The starting design, a 72-residue minibinder, lays an extended strand between strands of its target, a fimbrial-type adhesion domain-containing protein from Pantoea, and rests two helices alongside. Every structure here is computed and every binding outcome inferred from those structures; nothing is measured.

Target: MKLIRLRALLLFLVVTGGPVYAVSEGDTTQINVSGTIVESSACTINAATGNKIEVFFGDDVYIDKINGSDYKRTLIPIKLDCSNSAGLTMSLKINASGVGEGCNKYLCTDHEGLALKLFKDKTIDLNVGKELSFVVGKNGVATLPPSIYASPIITGAQKPKAGLFLSAATVVIDIK

Starting binder: NSSSEDENGKKKPFIFFPQILDAPLSKEQKELAKKLYKELIDKLSKENLSNKELFSIIKKESKKIKEKVKAL

Folding the sequences together gives this model.
Amino acid sequence: MKLIRLRALLLFLVVTGGPVYAVSEGDTTQINVSGTIVESSACTINAATGNKIEVFFGDDVYIDKINGSDYKRTLIPIKLDCSNSAGLTMSLKINASGVGEGCNKYLCTDHEGLALKLFKDKTIDLNVGKELSFVVGKNGVATLPPSIYASPIITGAQKPKAGLFLSAATVVIDIK
Amino acid sequence: NSSSEDENGKKKPFIFFPQILDAPLSKEQKELAKKLYKELIDKLSKENLSNKELFSIIKKESKKIKEKVKAL
Repeated sequence: MKLIRLRALLLFLVVTGGPVYAVSEGDTTQINVSGTIVESSACTINAATGNKIEVFFGDDVYIDKINGSDYKRTLIPIKLDCSNSAGLTMSLKINASGVGEGCNKYLCTDHEGLALKLFKDKTIDLNVGKELSFVVGKNGVATLPPSIYASPIITGAQKPKAGLFLSAATVVIDIK
Repeated sequence: NSSSEDENGKKKPFIFFPQILDAPLSKEQKELAKKLYKELIDKLSKENLSNKELFSIIKKESKKIKEKVKAL
């Protein structure tokens, strides 16, 4: 009865005694592969590069062009391997020091009047410490987290001084 | 392997933003800055640091880097 309802699947016309039905081999091409990966909480983050990420906007960053938007908006190259967490819902966040009271939205720097604005999916505003949910794909190894970008932004009434600066943050991954 | 770990026992990576902002530096000064930043980043990425400790060290060490580059 139900096999007739599957007749759009041609399988019934040349039944070899198996279900689903058009394949002269067994029906096992639909095998659910259950490779149990017991390490349920494990994502590695940029393991191939020593568990660190470096973002350099280039030698050509001009203060007068800083706009907290598309100028020097640069991908943070987060590389996840979540092969042990396939199918789980994860959270990702970019954490930074709580030093300085203005550092709850932008990523603060050691440079007065200058911060880094974060974005998800290139253009959507992202506050420091905001949780981003994602689902680990079936292949885990090719997990694609939300794309995160950084751009310089002026935070003071006056332009920041020219010079060198350094900032830092952490990537935190948790199971939801 | 006493490096920093998250609550799952995994090392959390640091993201570093070494930058040159509109600075009138020679090519040699820029190369020194990049070298000194990379040395600092490589050192800090191996340490077990909270975000507060990391930011404090960065403020201090970045000042030293600025002084060395200026002296070149």

The binder's strand pairs its backbone with target I53 and V55 on one side and the stretch from G163 to V171 on the other. Each variant adds substitutions to the incumbent, the best design so far.

The first variant is F17Q+L40K+K66R. Binder F17 sits among target V55, I76, L107, L116 and A150, while L40 grazes target L166 and K66 hydrogen-bonds to the backbone of target L164. Where does it land relative to the starting design?

Far below it in predicted binding. No reliable bound arrangement emerges. A polar glutamine in that hydrophobic pocket is a plausible cause, though the other substitutions may contribute.

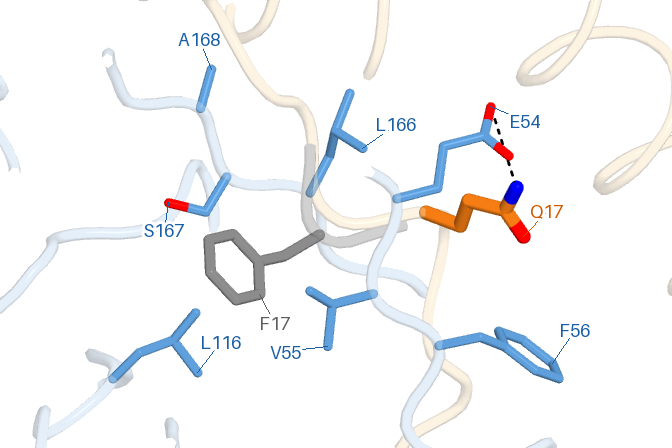
F17Q near target V55, L116 and S167, with the old side chain gray, the new one orange and target residues blue. Dashes in these pictures mark polar contacts in a single prediction; only those that persist from model to model count as bonds in the text.

In K30Y+N51L, binder K30 only brushes target D59, while binder N51, on the second helix, touches target A96 and S97 and hydrogen-bonds to T170. Is this variant a poorer binder than the incumbent?

Yes, it is predicted to be poorer. The tyrosine meets target D59 and the leucine lies against N95, A96, A169 and T170, but the hydrogen bond disappears, as does binder K34's salt bridge to D59. The added nonpolar contact apparently fails to compensate.

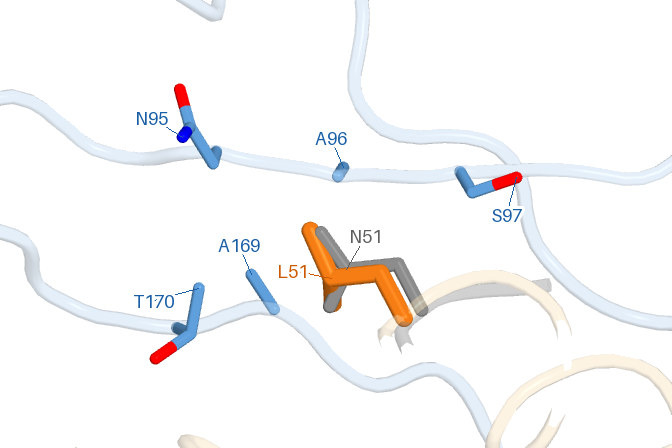
N51L beside target N95, A96, S97, A169 and T170.

N8D changes a binder loop residue with no lasting target contact. Does it compromise binding?

No, it matches the incumbent in the prediction. The aspartate finds no steady partner either, which probably explains why the charge matters little.

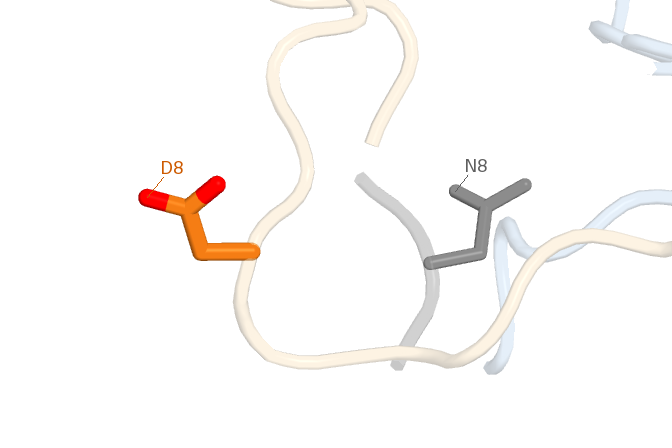
N8D, with the old binder overlaid on the new pose and no target residue near enough to draw.

K34L replaces a first-helix lysine that leans on target F56 and forms a salt bridge with D59. Would it be expected to raise or lower binding?

Neither; binding would likely be unchanged. Leucine keeps the F56 contact, and binder I20 now touches target D59. The salt bridge seems dispensable.

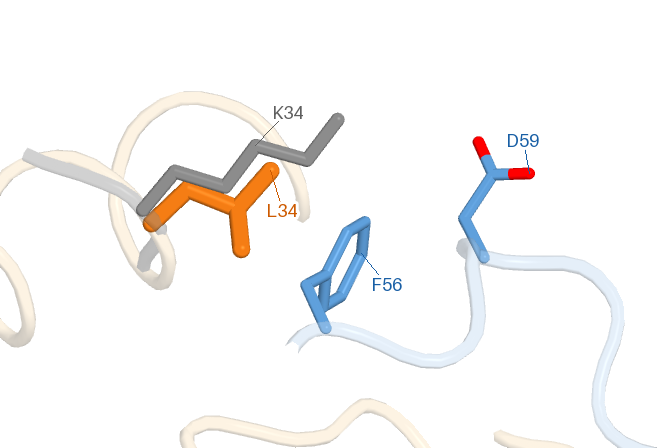
K34L beside target F56 and D59.

In K10E+K38Y+I58V, binder K10 has no regular partner, K38 pairs with target E54, and I58 rests on target L166 and A168. If you ordered this variant, should you expect better or worse binding?

Neither; the prediction is about the same. The glutamate stays free, the tyrosine lies against E54, and the shorter valine retains only L166. These contacts may be forgiving, or their effects may cancel.

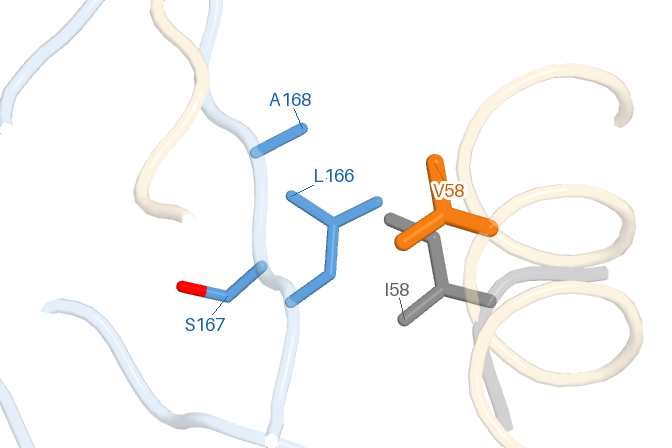
I58V beside target L166, S167 and A168.

P13M alters a strand proline that touches target I45 and N51 and shares a backbone hydrogen bond with V171. Is it true that this would impair recognition?

No, predicted recognition improves. Methionine keeps those contacts and adds target G50, K52, I53 and the body of V171, although binder I15 leaves target I94. The long, flexible side chain probably fills space that proline cannot reach. P13M is carried forward.

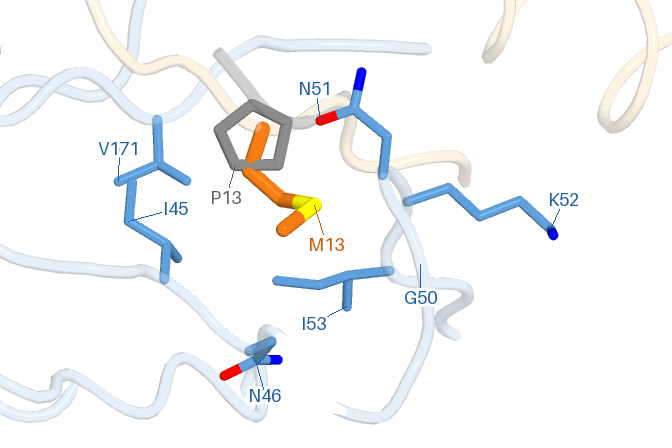
P13M among target I45, G50, N51, K52, I53 and V171.

In I20E+S62M, binder I20 lies against target F56 and L164, and S62, on the second helix, hydrogen-bonds to target D110. Where does the variant land relative to the incumbent?

Above it in predicted binding. The glutamate keeps only L164, while the methionine spreads over target D110, L164, F165 and L166. Covering this largely hydrophobic patch may outweigh the lost hydrogen bond, but neither substitution is tested alone. Both join the incumbent.

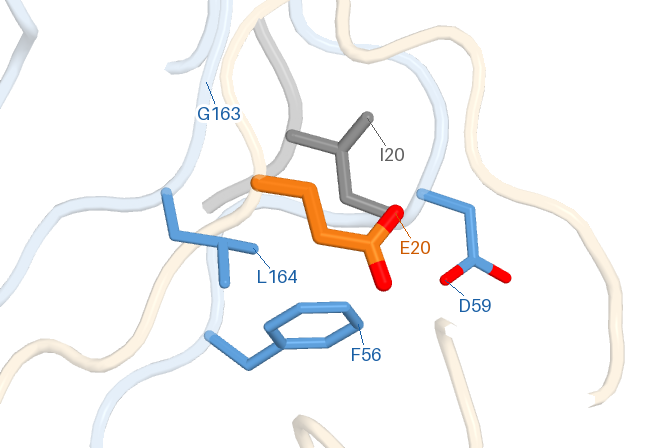
I20E near target F56, D59, G163 and L164.

G9E+K11S+F17P changes binder G9 and K11, neither in sustained contact, and F17, which occupies its pocket and pairs its backbone with target S167. Is this variant a poorer binder?

Yes, poorer by prediction. The binder shifts: the proline meets target E54 and F56, the serine touches V172, the glutamate stays free, and binder M13 loses target I45, N51 and K52. Proline lacks both phenylalanine's bulk and a backbone NH, so it likely undermines packing and strand pairing together.

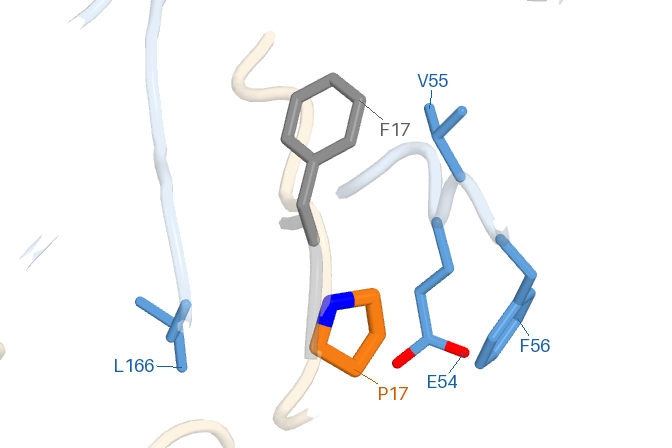
F17P near target E54, V55, F56 and L166, with the old binder overlaid on the new pose.

In F16R+D22E+S45Q, binder F16 contacts target K52, L166 and A168 and pairs with I53 and V55. Binder D22 hydrogen-bonds to the backbone of target V61 and I63, and S45 meets target N51 and K52. Does the combination compromise binding?

Yes, predicted binding falls sharply, and the pose moves. The arginine retains only the backbone bond to V55, the glutamate loses its hydrogen bonds and approaches the like-charged target D64, and the glutamine bonds to target N51's backbone. Lost aromatic packing and charge repulsion could both contribute.

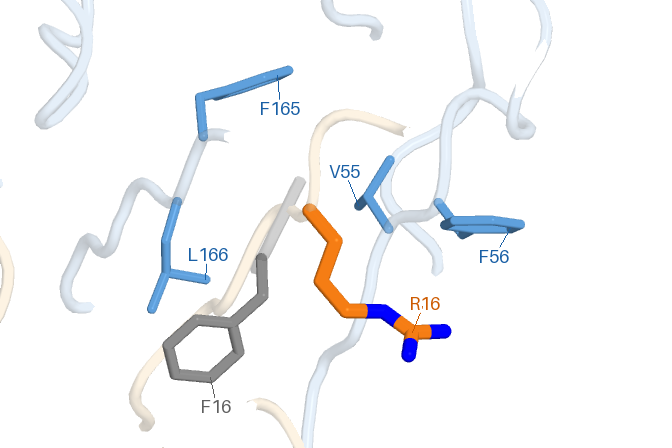
F16R near target V55, F56, F165 and L166, with the old binder overlaid on the new pose.

K10R+F17K alters binder K10, still without a steady partner, and F17 in its hydrophobic pocket. Would it be expected to raise or lower binding?

Lower it, most likely. In a shifted pose, the lysine lies along target E54, V55 and F56, and the arginine forms a salt bridge with target D174. Burying a charge is costly, and the results with glutamine, proline and lysine all suggest that the pocket needs a large hydrophobic group, though each came with other substitutions.

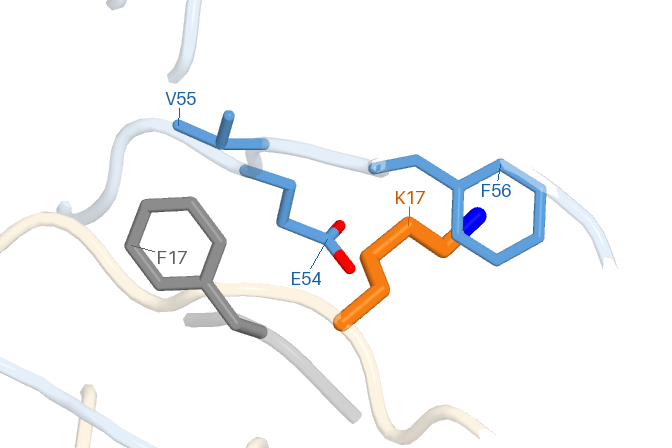
F17K near target E54, V55 and F56, with the old binder overlaid on the new pose.

In S3Q+P18Y+Q19G, binder S3 has no stable contact and P18 touches target L166. Binder Q19 contacts target F56, F57, V61 and F165 and hydrogen-bonds to the backbone of F57, G58 and F165. Should someone ordering this variant expect better or worse binding?

Better; predicted binding improves. The tyrosine covers target E54, V55, F56 and L166, hydrogen-bonds to E54, and pairs its backbone with V55 and F57. The glycine keeps only the F165 backbone bond, and the new glutamine bonds to target I45's backbone. Replacing proline plausibly completes the strand pairing, though its share is not isolated. All three substitutions are kept.

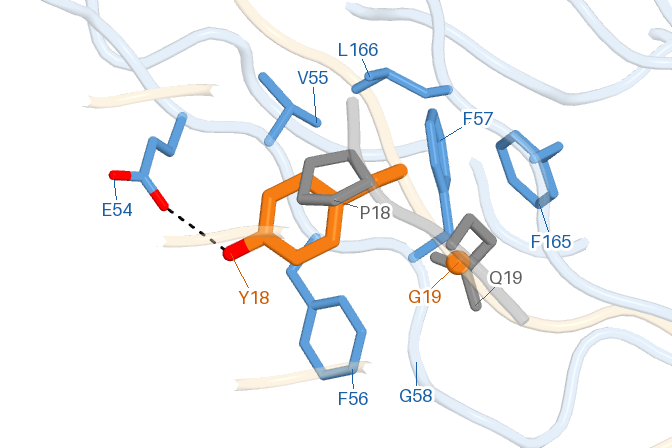
Q19G and P18Y among target E54, V55, F56, F57, G58, F165 and L166.

Y18P+M62S+K66E changes binder Y18 and M62, with the contacts just described, and K66, which now pairs with target D110 and hydrogen-bonds to H111 and L164. Is it true that this would impair recognition?

True, according to the prediction. The proline touches only target F56, the serine only D110, and the glutamate keeps L164 but loses D110 and H111. Lost strand pairing, reduced hydrophobic cover and an acid near D110 are all possible causes.

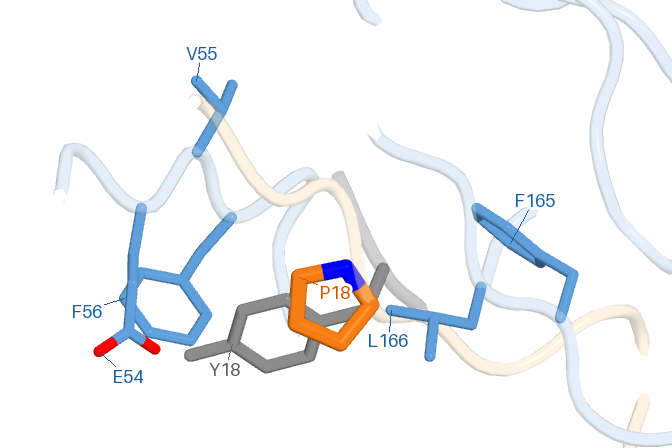
Y18P near target E54, V55, F56, F165 and L166.

P24T replaces a binder loop proline resting on target A162 and G163. Where does it land relative to the incumbent?

On par in predicted binding. Threonine only skims A162, so this peripheral contact appears to contribute little.

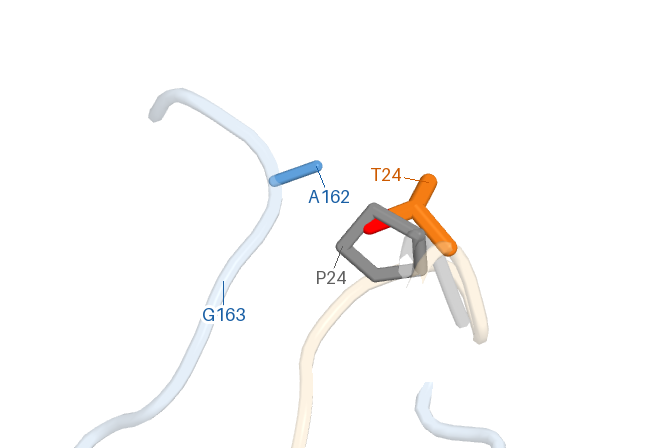
P24T beside target A162 and G163.

In K10R+K11Y+K66S, binder K10 now touches target V172 and D174, K11 meets target A42 and T44 and pairs with I173, and K66 holds target D110, H111 and L164. Is this variant a poorer binder?

Yes, it is modelled as poorer. The arginine gains a salt bridge to D174 and the tyrosine reaches target C43, I45 and I175, but the serine scarcely reaches L164 and loses the lysine's polar bonds. That loss may outweigh the gains, consistent with the variant carrying K66E.

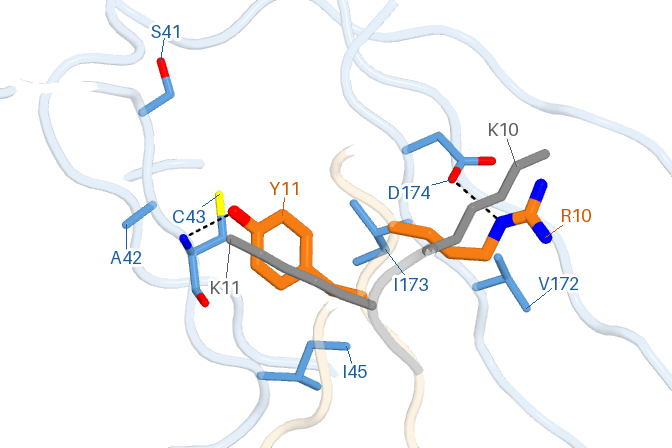
K11Y and K10R near target A42, C43, I45, V172, I173 and D174.

I58Q replaces a second-helix isoleucine lying on target L166 and A168. Does it compromise binding?

No, predicted binding holds level. Glutamine makes only glancing contact with target D110, L166 and S167, while binder F55 moves from target T109 toward S97 and G98. As with valine, the result suggests a tolerant position.

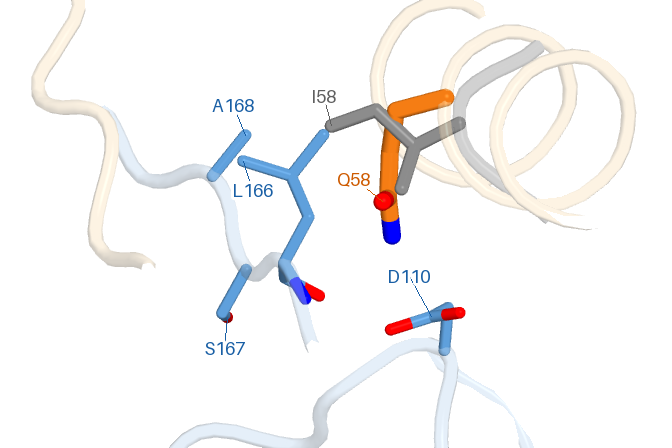
I58Q near target D110, L166, S167 and A168.

In E20Q+N51Y+L54F, binder E20 pairs its backbone with target G58 and V61 and sits near the like-charged D59. Binder N51 hydrogen-bonds to target T170, and L54 touches target A168. Would the variant be expected to raise or lower binding?

Lower it, most likely. The glutamine keeps the pairing without the repulsion, and the phenylalanine still touches A168. The tyrosine bonds to target S97 through backbone but loses T170. Since the N51L variant loses that bond too, it may matter, though neither variant isolates it.

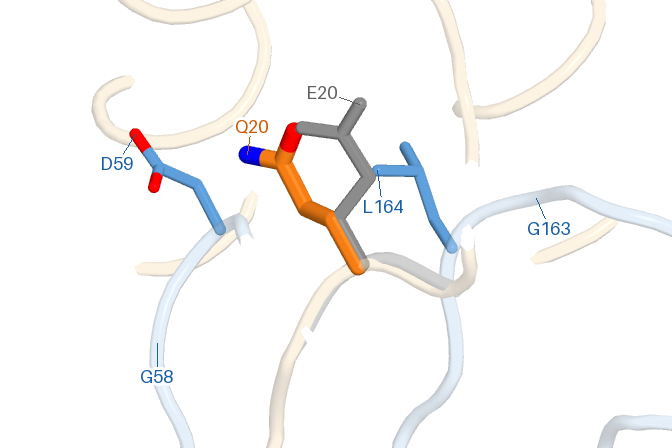
E20Q near target G58, D59, G163 and L164.

The best design carries S3Q+P13M+P18Y+Q19G+I20E+S62M. Its modelled interface is confident, and it is predicted to bind far better than the start.

Final binder: NSQSEDENGKKKMFIFFYGELDAPLSKEQKELAKKLYKELIDKLSKENLSNKELFSIIKKEMKKIKEKVKAL

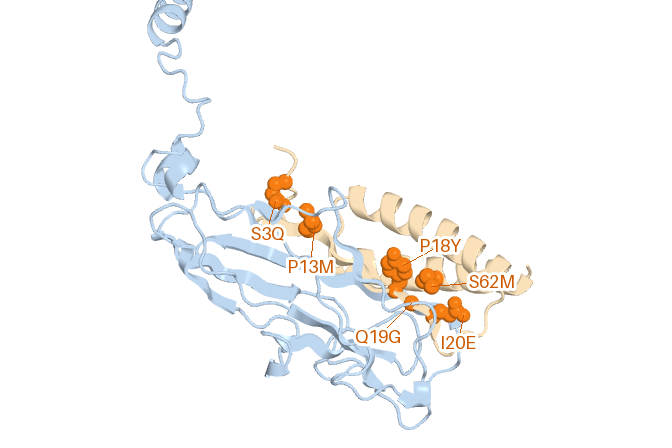
The whole final complex, with the target pale blue, the binder pale orange and side chains that differ from the start as orange spheres.

For this target, the predictions favor a binder strand paired along both edges, with hydrophobic side chains at positions 13, 15, 17 and 21. Methionine at 13 has the most direct support. Phenylalanine at 17 fills the pocket of target V55, I76, L107 and L116, and aromatics at 16 and 18 cover target L166 and its neighbors.

Beyond the strand, the favored designs keep binder D22 against target I63, N51 bonded to target T170, methionine at 62 over target L164 to L166, and lysine at 66 beside target D110. Binder positions 8, 24, 34 and 58 tolerate the substitutions tried. With the caution that these lessons come from combined substitutions, the predictions argue against polar or charged residues at 16 and 17, proline at 17 or 18, and giving up the polar bonds at 22, 51 and 66.